# Binding a stretch of strand and helices on an alpha/beta hydrolase

A beta strand flanked by helices poses a double chemical problem. Its polar backbone needs hydrogen-bond partners, while the greasy side chains around it need shelter from water. That is the site here, on an alpha/beta hydrolase from Rhizobium laguerreae, and its partner is a 64-residue minibinder. All structures and outcomes below are computed, so they are plausible but untested.

Target sequence: MNDVVSAEGFADAHARIAFVGLSQGAIVALDAVASGRWRIGALVSFAGLLPPQRISSASRDTPVLLVHGGRDTTIPATASTLAAAQLGAAGFKVELDIEPGVGHTISSSGAEKALAFLKQTLA

Starting binder: MSLGLRFRRDSEDVKPFLLILEFDDDDNLHVRVFDNGQEVVLTKENPSLSLKVNGITVDISLED

Predicted complex (target, then binder):
Amino acid sequence: MNDVVSAEGFADAHARIAFVGLSQGAIVALDAVASGRWRIGALVSFAGLLPPQRISSASRDTPVLLVHGGRDTTIPATASTLAAAQLGAAGFKVELDIEPGVGHTISSSGAEKALAFLKQTLA
Amino acid sequence: MSLGLRFRRDSEDVKPFLLILEFDDDDNLHVRVFDNGQEVVLTKENPSLSLKVNGITVDISLED
Repeated sequence: MNDVVSAEGFADAHARIAFVGLSQGAIVALDAVASGRWRIGALVSFAGLLPPQRISSASRDTPVLLVHGGRDTTIPATASTLAAAQLGAAGFKVELDIEPGVGHTISSSGAEKALAFLKQTLA
Repeated sequence: MSLGLRFRRDSEDVKPFLLILEFDDDDNLHVRVFDNGQEVVLTKENPSLSLKVNGITVDISLED
């Protein structure tokens, strides 16, 4: 994660940057933002989890959308429920969307919610 | 400008990905795949494209 953004020599906040991740990619993105290394304009997590850690308040300005299938057997949807609670307690603005009947994937409905979220937060 | 985003998968098995989206100072949209150096740029002249990431096709567009 650091290598891509560090190539630009960036400042403290990147309001025009978004991370969009699925599964392990979502986990990497959540870790990067929750650790305080990155403050960005939006984070979208599909079917991810937040690794155990102390959550930094330095990056709480990053809007977060968590989308998770309710029938996901690879990473249980409770992982996103827990992440939402932990990030919310740390001061993040978090949206949580648990999709009944969806497995470990990106649904059409989830993609449309992510698009609407990105339009709102990166504008 | 209006962002468009769709995901099309080749199979039931989704593979992990991380996309980094960034609007530059000229409102071009840079889309990077985290760990393989893949990058595409959407502009007024080329406002839509598709990229393939780990068996998923990502369709991205900019609309006025």

The binder's second strand pairs with the target's backbone from Arg16 to Leu22, and its first strand lies against a target helix. Each mutant is made from the running best, initially the starting binder, and compared with it. Residues belong to the binder unless marked as the target's.

## Arg9Gln + Leu21Arg + Phe23Gln

What comes of glutamines at 9 and 23 with arginine at 21? Predicted binding is far weaker. Arg9 only grazes the target, but Leu21 and Phe23 pair with the backbone of target Ala18 and Arg16. The mutant cannot be placed reliably, perhaps because polar side chains unsettle this strand.

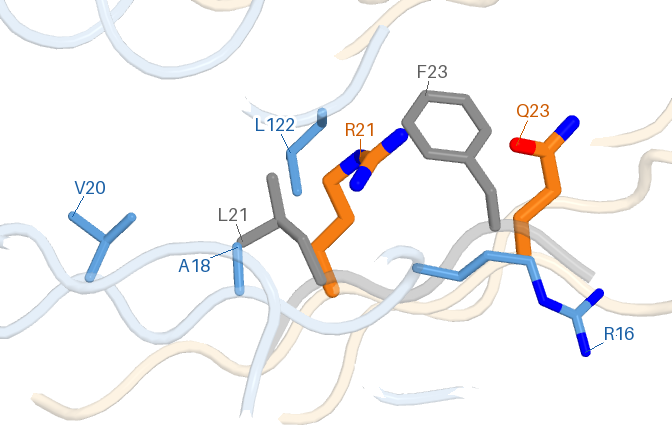
Leu21Arg and Phe23Gln, with old side chains gray, new ones orange, and target Arg16, Ala18, Val20 and Leu122 blue. Each close-up shows one of several predicted models, with close polar atoms joined by dashes; some don't hold up in repeat predictions, and the text doesn't count them.

## Phe17Trp + Ile20Val

How does the second strand take tryptophan at 17 and valine at 20? Computed binding goes down. Trp17 keeps phenylalanine's contacts with target Leu22 and Ile106 and adds target Val20 and Gly21. Position 20 still meets target Phe19, but Leu18 loses target Val28, so the larger ring may gain its contacts at a cost nearby.

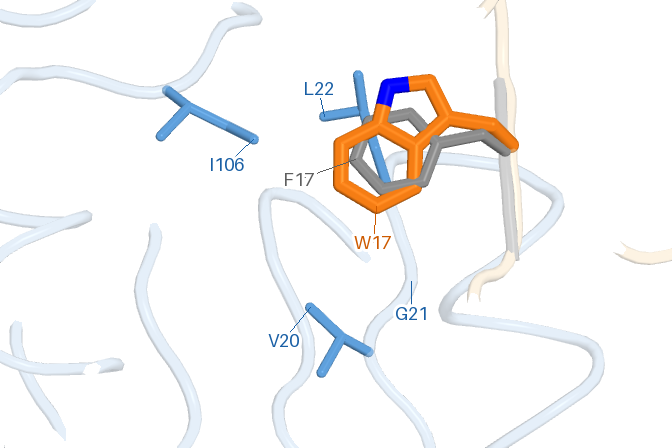
Phe17Trp beside target Val20, Gly21, Leu22 and Ile106.

## Val14Thr + Arg32Trp

What about threonine at loop position 14 and tryptophan at 32 in the third strand? The mutant underperforms in silico. Thr14 retains valine's packing against target Leu22 and Thr105 and adds a hydrogen bond to the backbone of target His104. Position 32 stays off the interface, leaving the decline unexplained.

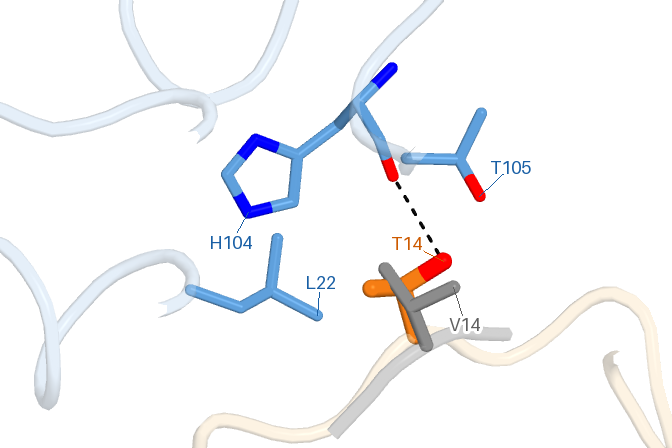
Val14Thr with target Leu22, His104 and Thr105.

## Phe23Asp + Phe34Asn

What if these phenylalanines become aspartate and asparagine? The design is predicted to bind worse. Asp23 keeps the backbone bond to target Arg16 but loses the ring's packing, and that arginine's salt bridge shifts from Asp27 to Asp25. Leu18 also leaves target Gly25 and Val28. Loop position 34 has no lasting contact either way.

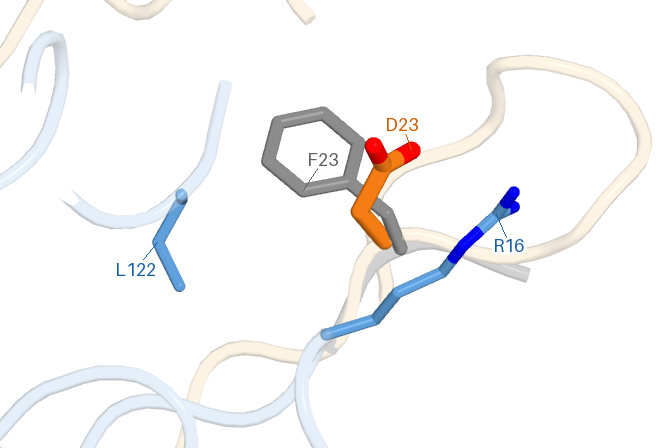
Phe23Asp near target Arg16 and Leu122.

## Leu3Gln + Phe7Trp + Phe17Glu

How do glutamine at 3, tryptophan at 7 and glutamate at 17 fare? Computed binding drops sharply. The original residues cover a nonpolar surface of the target, made of Leu22, Ile106, Ala111, Leu115 and Leu118. No dependable pose emerges for the mutant, though burying a charge there would plausibly be costly.

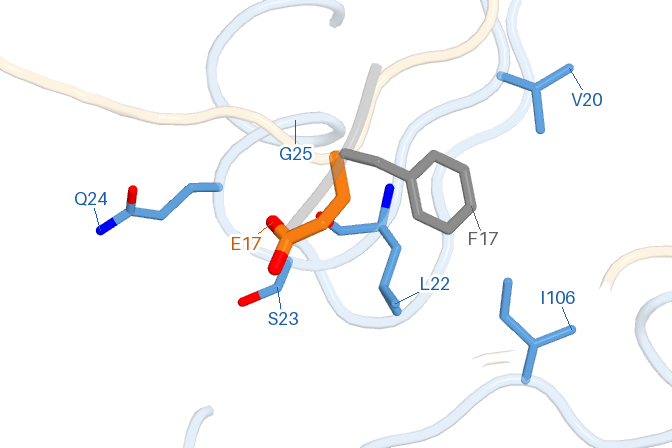
Phe17Glu with target Val20, Leu22 through Gly25, and Ile106.

## Leu18Met + Glu22Arg + Ile56Phe

What follows from methionine at 18, arginine at 22 and phenylalanine at 56? Predicted binding is stronger, and this becomes the running best. Flexible Met18 keeps leucine's contacts with target Gly25 and Val28 while reaching target Phe19 and Ala29. In the sixth strand, where isoleucine only brushed target Leu22, Phe56 rests against it and target Ile106. Arg22 meets target Ile17 as glutamate did. Fuller nonpolar packing is a likely reason, though no single swap can be credited.

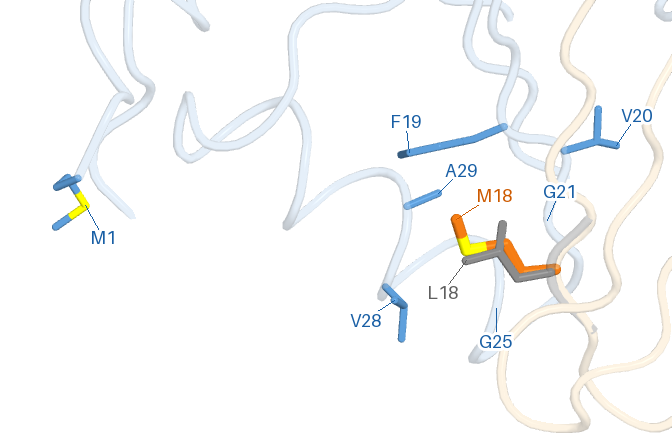
Leu18Met among target Phe19, Gly25, Val28, Ala29 and their neighbours.

## Val14Asn + Leu21Glu

Where do asparagine at 14 and glutamate at 21 lead? To much weaker predicted binding. Asn14 hydrogen-bonds to the backbone of target His104 but gives up valine's packing on target Leu22 and Thr105. Glu21 preserves the backbone bond to target Ala18, yet its charge probably suits these greasy surroundings poorly.

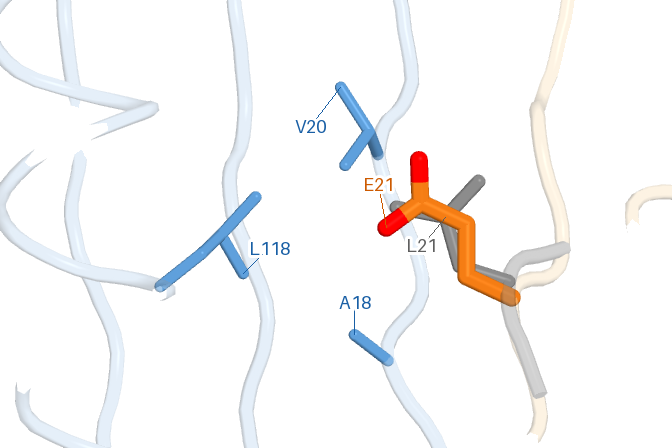
Leu21Glu near target Ala18, Val20 and Leu118.

## Lys15Arg + Phe23Met

What is the effect of arginine at 15 and methionine at 23? Computed binding is about the same, so the running best stands. Either loop residue at 15 merely skims target Leu22. Met23 loses the ring's contact with target Leu122 but still bonds to and lies along target Arg16, suggesting that a ring is optional.

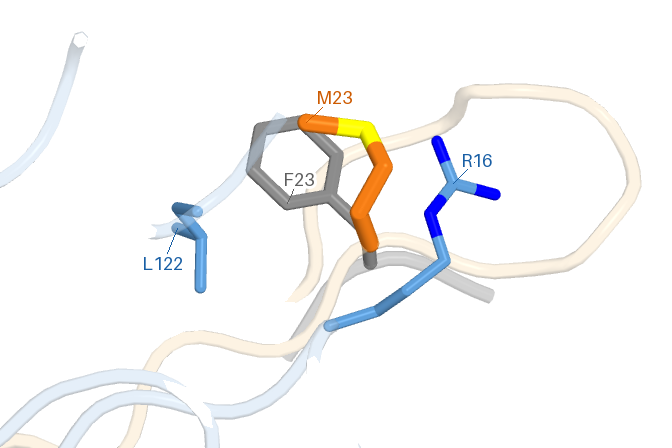
Phe23Met beside target Arg16 and Leu122.

## Lys15His + Asp24Gly

And histidine at 15 with glycine at 24? This mutant is predicted to bind worse. His15 remains peripheral, and Gly24 keeps aspartate's backbone hydrogen bond to target Arg16. However, Asp27 loses its salt bridge to that arginine, possibly because glycine loosens the intervening turn.

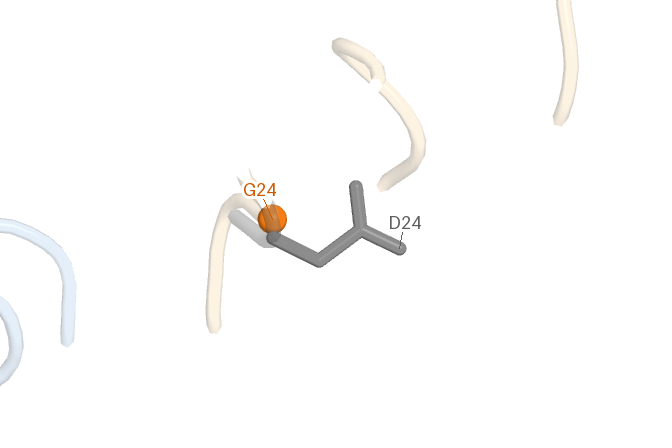
Asp24Gly, with no target residue close enough to draw.

## Asn36Thr + Leu49Gln

What do threonine at loop position 36 and glutamine at 49 in the fifth strand do? Computed binding goes up, and both swaps join the running best. Neither position touches the target consistently before or after, so the contacts offer no explanation.

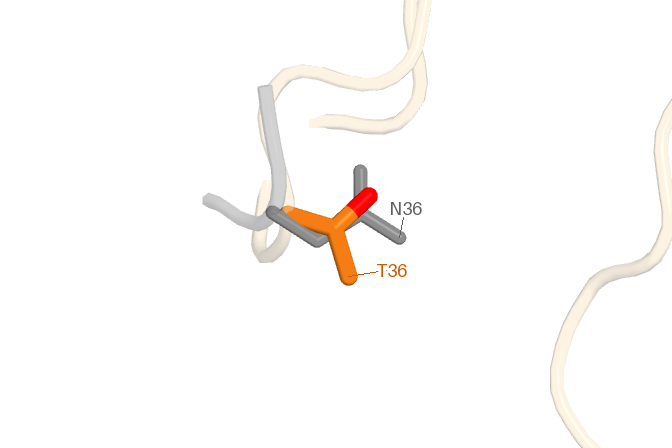
Asn36Thr, with no target residue in drawing range.

## Leu3Gln + Leu19Val + Phe34Leu

How does the binder respond to glutamine at 3, valine at 19 and leucine at 34? It underperforms badly in silico. Leu3 nestles against target Leu115 and Leu118, whereas polar Gln3 scarcely reaches the former. Val19 maintains the backbone bond to target Val20, but Leu34 loses phenylalanine's contact with target Met1. Lost hydrophobic cover is the likely cost.

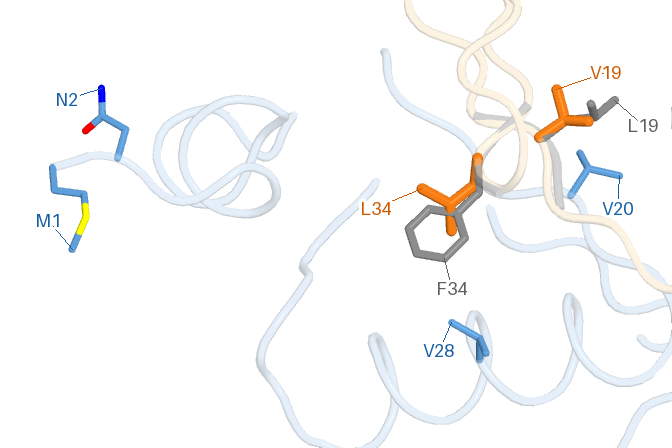
Leu19Val and Phe34Leu with target Met1, Asn2, Val20 and Val28.

## Phe17Leu + Phe23Val

What happens when leucine and valine replace the second strand's rings? Predicted binding is weaker. The backbone bonds survive, but positions 17 and 56 lose target Ile106, and position 23 loses target Leu122. The smaller side chains seem to lack the reach.

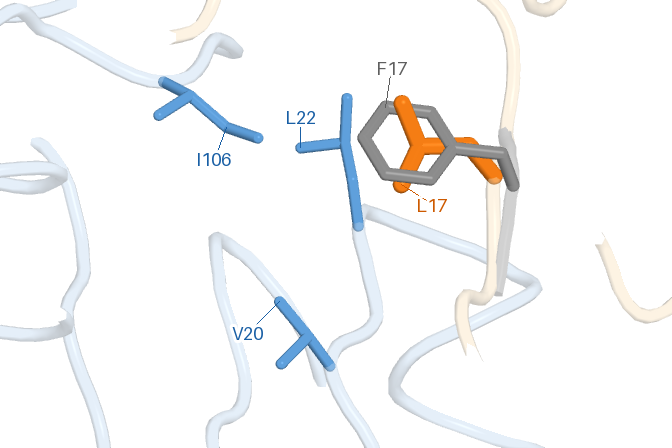
Phe17Leu beside target Val20, Leu22 and Ile106.

## Leu21Tyr + Asp24Glu + Asp27Glu

What of tyrosine at 21 and glutamates at 24 and 27? Computed binding falls steeply. Tyr21 adds packing on target Ala18 and Val20, but the hydrogen bond from 24 and the salt bridge from 27 to target Arg16 disappear. Since charge is unchanged, geometry probably matters here.

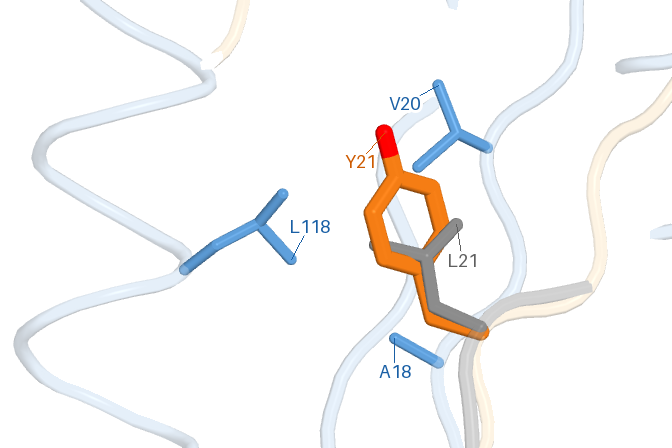
Leu21Tyr near target Ala18, Val20 and Leu118.

## Phe7Ile + Phe23Glu

How do isoleucine at 7 and glutamate at 23 compare? They underperform in silico. Ile7 still meets target Ile106 and Ala111, but Val14 slips off target Leu22 and Thr105. Glu23 stays against target Arg16 without forming a salt bridge and loses target Leu122, so thinner packing may be responsible.

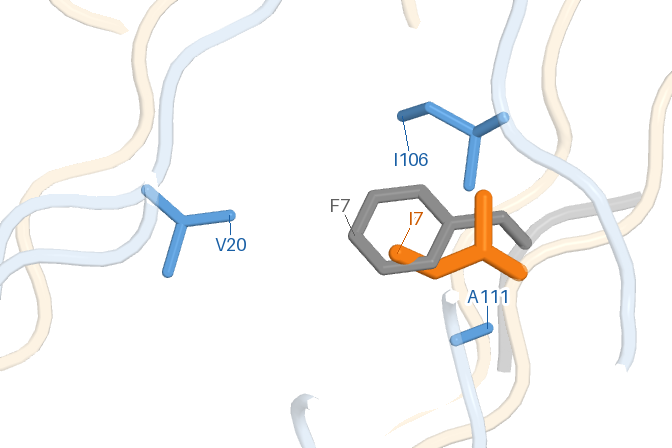
Phe7Ile with target Val20, Ile106 and Ala111.

## Leu3Gln + Leu19Ile

What does glutamine at 3 do alongside isoleucine at 19? The pair is predicted to bind worse. Ile19 adds packing to its backbone bond with target Val20, while Gln3 trades target Leu118 for target Lys119 and Phe56 leaves target Ile106. An amide is probably a poor match for the helix's leucines.

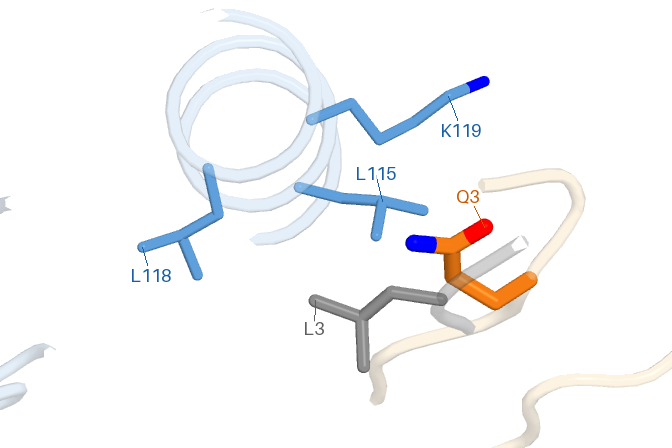
Leu3Gln beside target Leu115, Leu118 and Lys119.

## Asp25Glu + Asn54Gly

What if the loops carry glutamate at 25 and glycine at 54? The mutant outperforms the running best in silico and replaces it. Neither position has a persistent target contact in either form. Met18 gains target Gly21 and Phe56 loses target Leu22, shifts that do not clearly explain the gain.

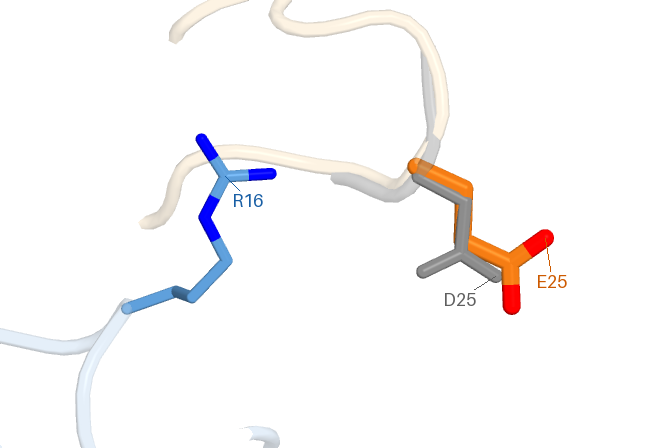
Asp25Glu near target Arg16.

## Leu21Phe + Phe23Leu

What happens if leucine and phenylalanine trade places? Predicted binding hardly changes, and the running best stays. Phe21 adds packing on target Val20, while Leu23 loses target Leu122 but gains a hydrogen bond to target Arg16. Ser2 and Arg9 lose their hydrogen bonds to the target, so gains and losses may cancel.

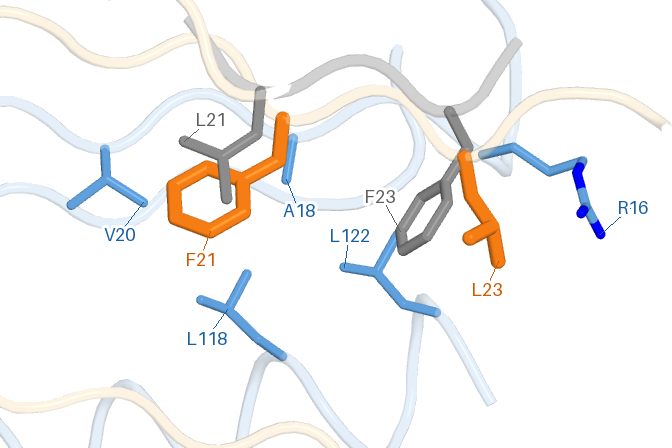
Leu21Phe and Phe23Leu with target Arg16, Ala18, Val20, Leu118 and Leu122.

## Pro16Ile + Asp24Tyr

How do isoleucine at 16 and tyrosine at 24 play out? The design is predicted to bind far worse. Proline touches target Ser23 and Gln24, but isoleucine keeps only the latter. Tyr24 retains the backbone bond to target Arg16, while Arg9 loses target Thr105 and Met18 loses target Gly21. Proline's rigidity may help align the loop entering the second strand.

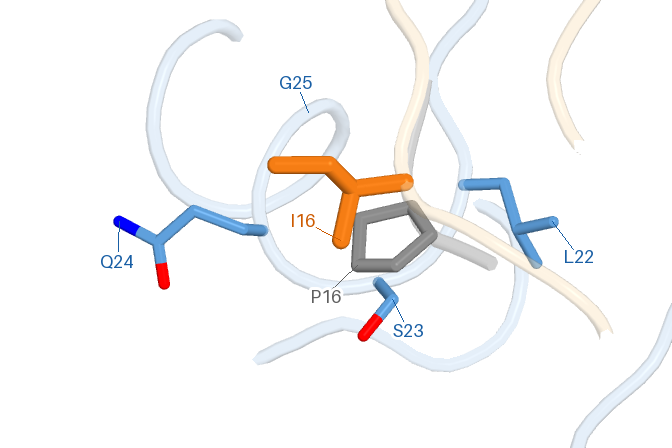
Pro16Ile beside target Leu22, Ser23, Gln24 and Gly25.

## Leu3Glu + Phe23Tyr + Phe56His

What results from glutamate at 3, tyrosine at 23 and histidine at 56? Computed binding goes down a long way. Glu3 forms a salt bridge with target Lys119 but abandons target Leu115 and Leu118. His56 loses target Ile106, while Tyr23 keeps phenylalanine's contacts. The new charge pair apparently cannot repay the lost packing.

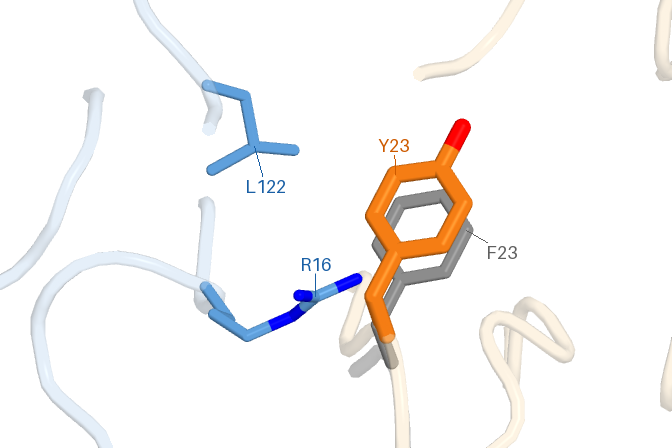
Phe23Tyr near target Arg16 and Leu122.

## What this target wants

The overall best carries Leu18Met + Glu22Arg + Asp25Glu + Asn36Thr + Leu49Gln + Asn54Gly + Ile56Phe. It has a confidently modelled interface and is predicted to bind far better than the start.

Final binder: MSLGLRFRRDSEDVKPFMLILRFDEDDNLHVRVFDTGQEVVLTKENPSQSLKVGGFTVDISLED

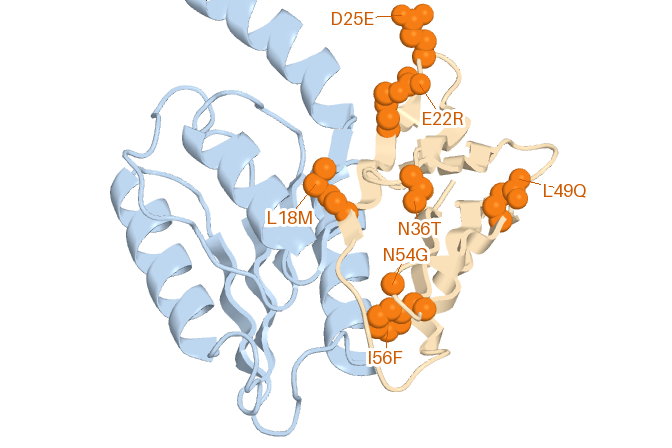
The final complex, with the target pale blue, the binder pale orange and side chains changed from the start as orange spheres.

The predictions favor a strand whose backbone at 17, 19, 21 and 23 pairs with target Leu22, Val20, Ala18 and Arg16, surrounded by nonpolar side chains. They favor Leu3 against target Leu115 and Leu118, phenylalanines at 7, 17 and 56 around target Ile106, Met18 between target Phe19 and the adjoining helix, and Val14 and Pro16 in the loop. Near target Arg16, they favor keeping Asp24 and Asp27. Leucine or phenylalanine appears acceptable at 21, as does phenylalanine, methionine or leucine at 23.

They disfavor polar swaps at 3 and 14, charges at 17, 21 and 23, and resizing Phe17, even when a new hydrogen bond, salt bridge or packing contact appears. Because the swaps come in groups, each preference is an inference, and some predicted gains arise at positions with no stable target contact at all.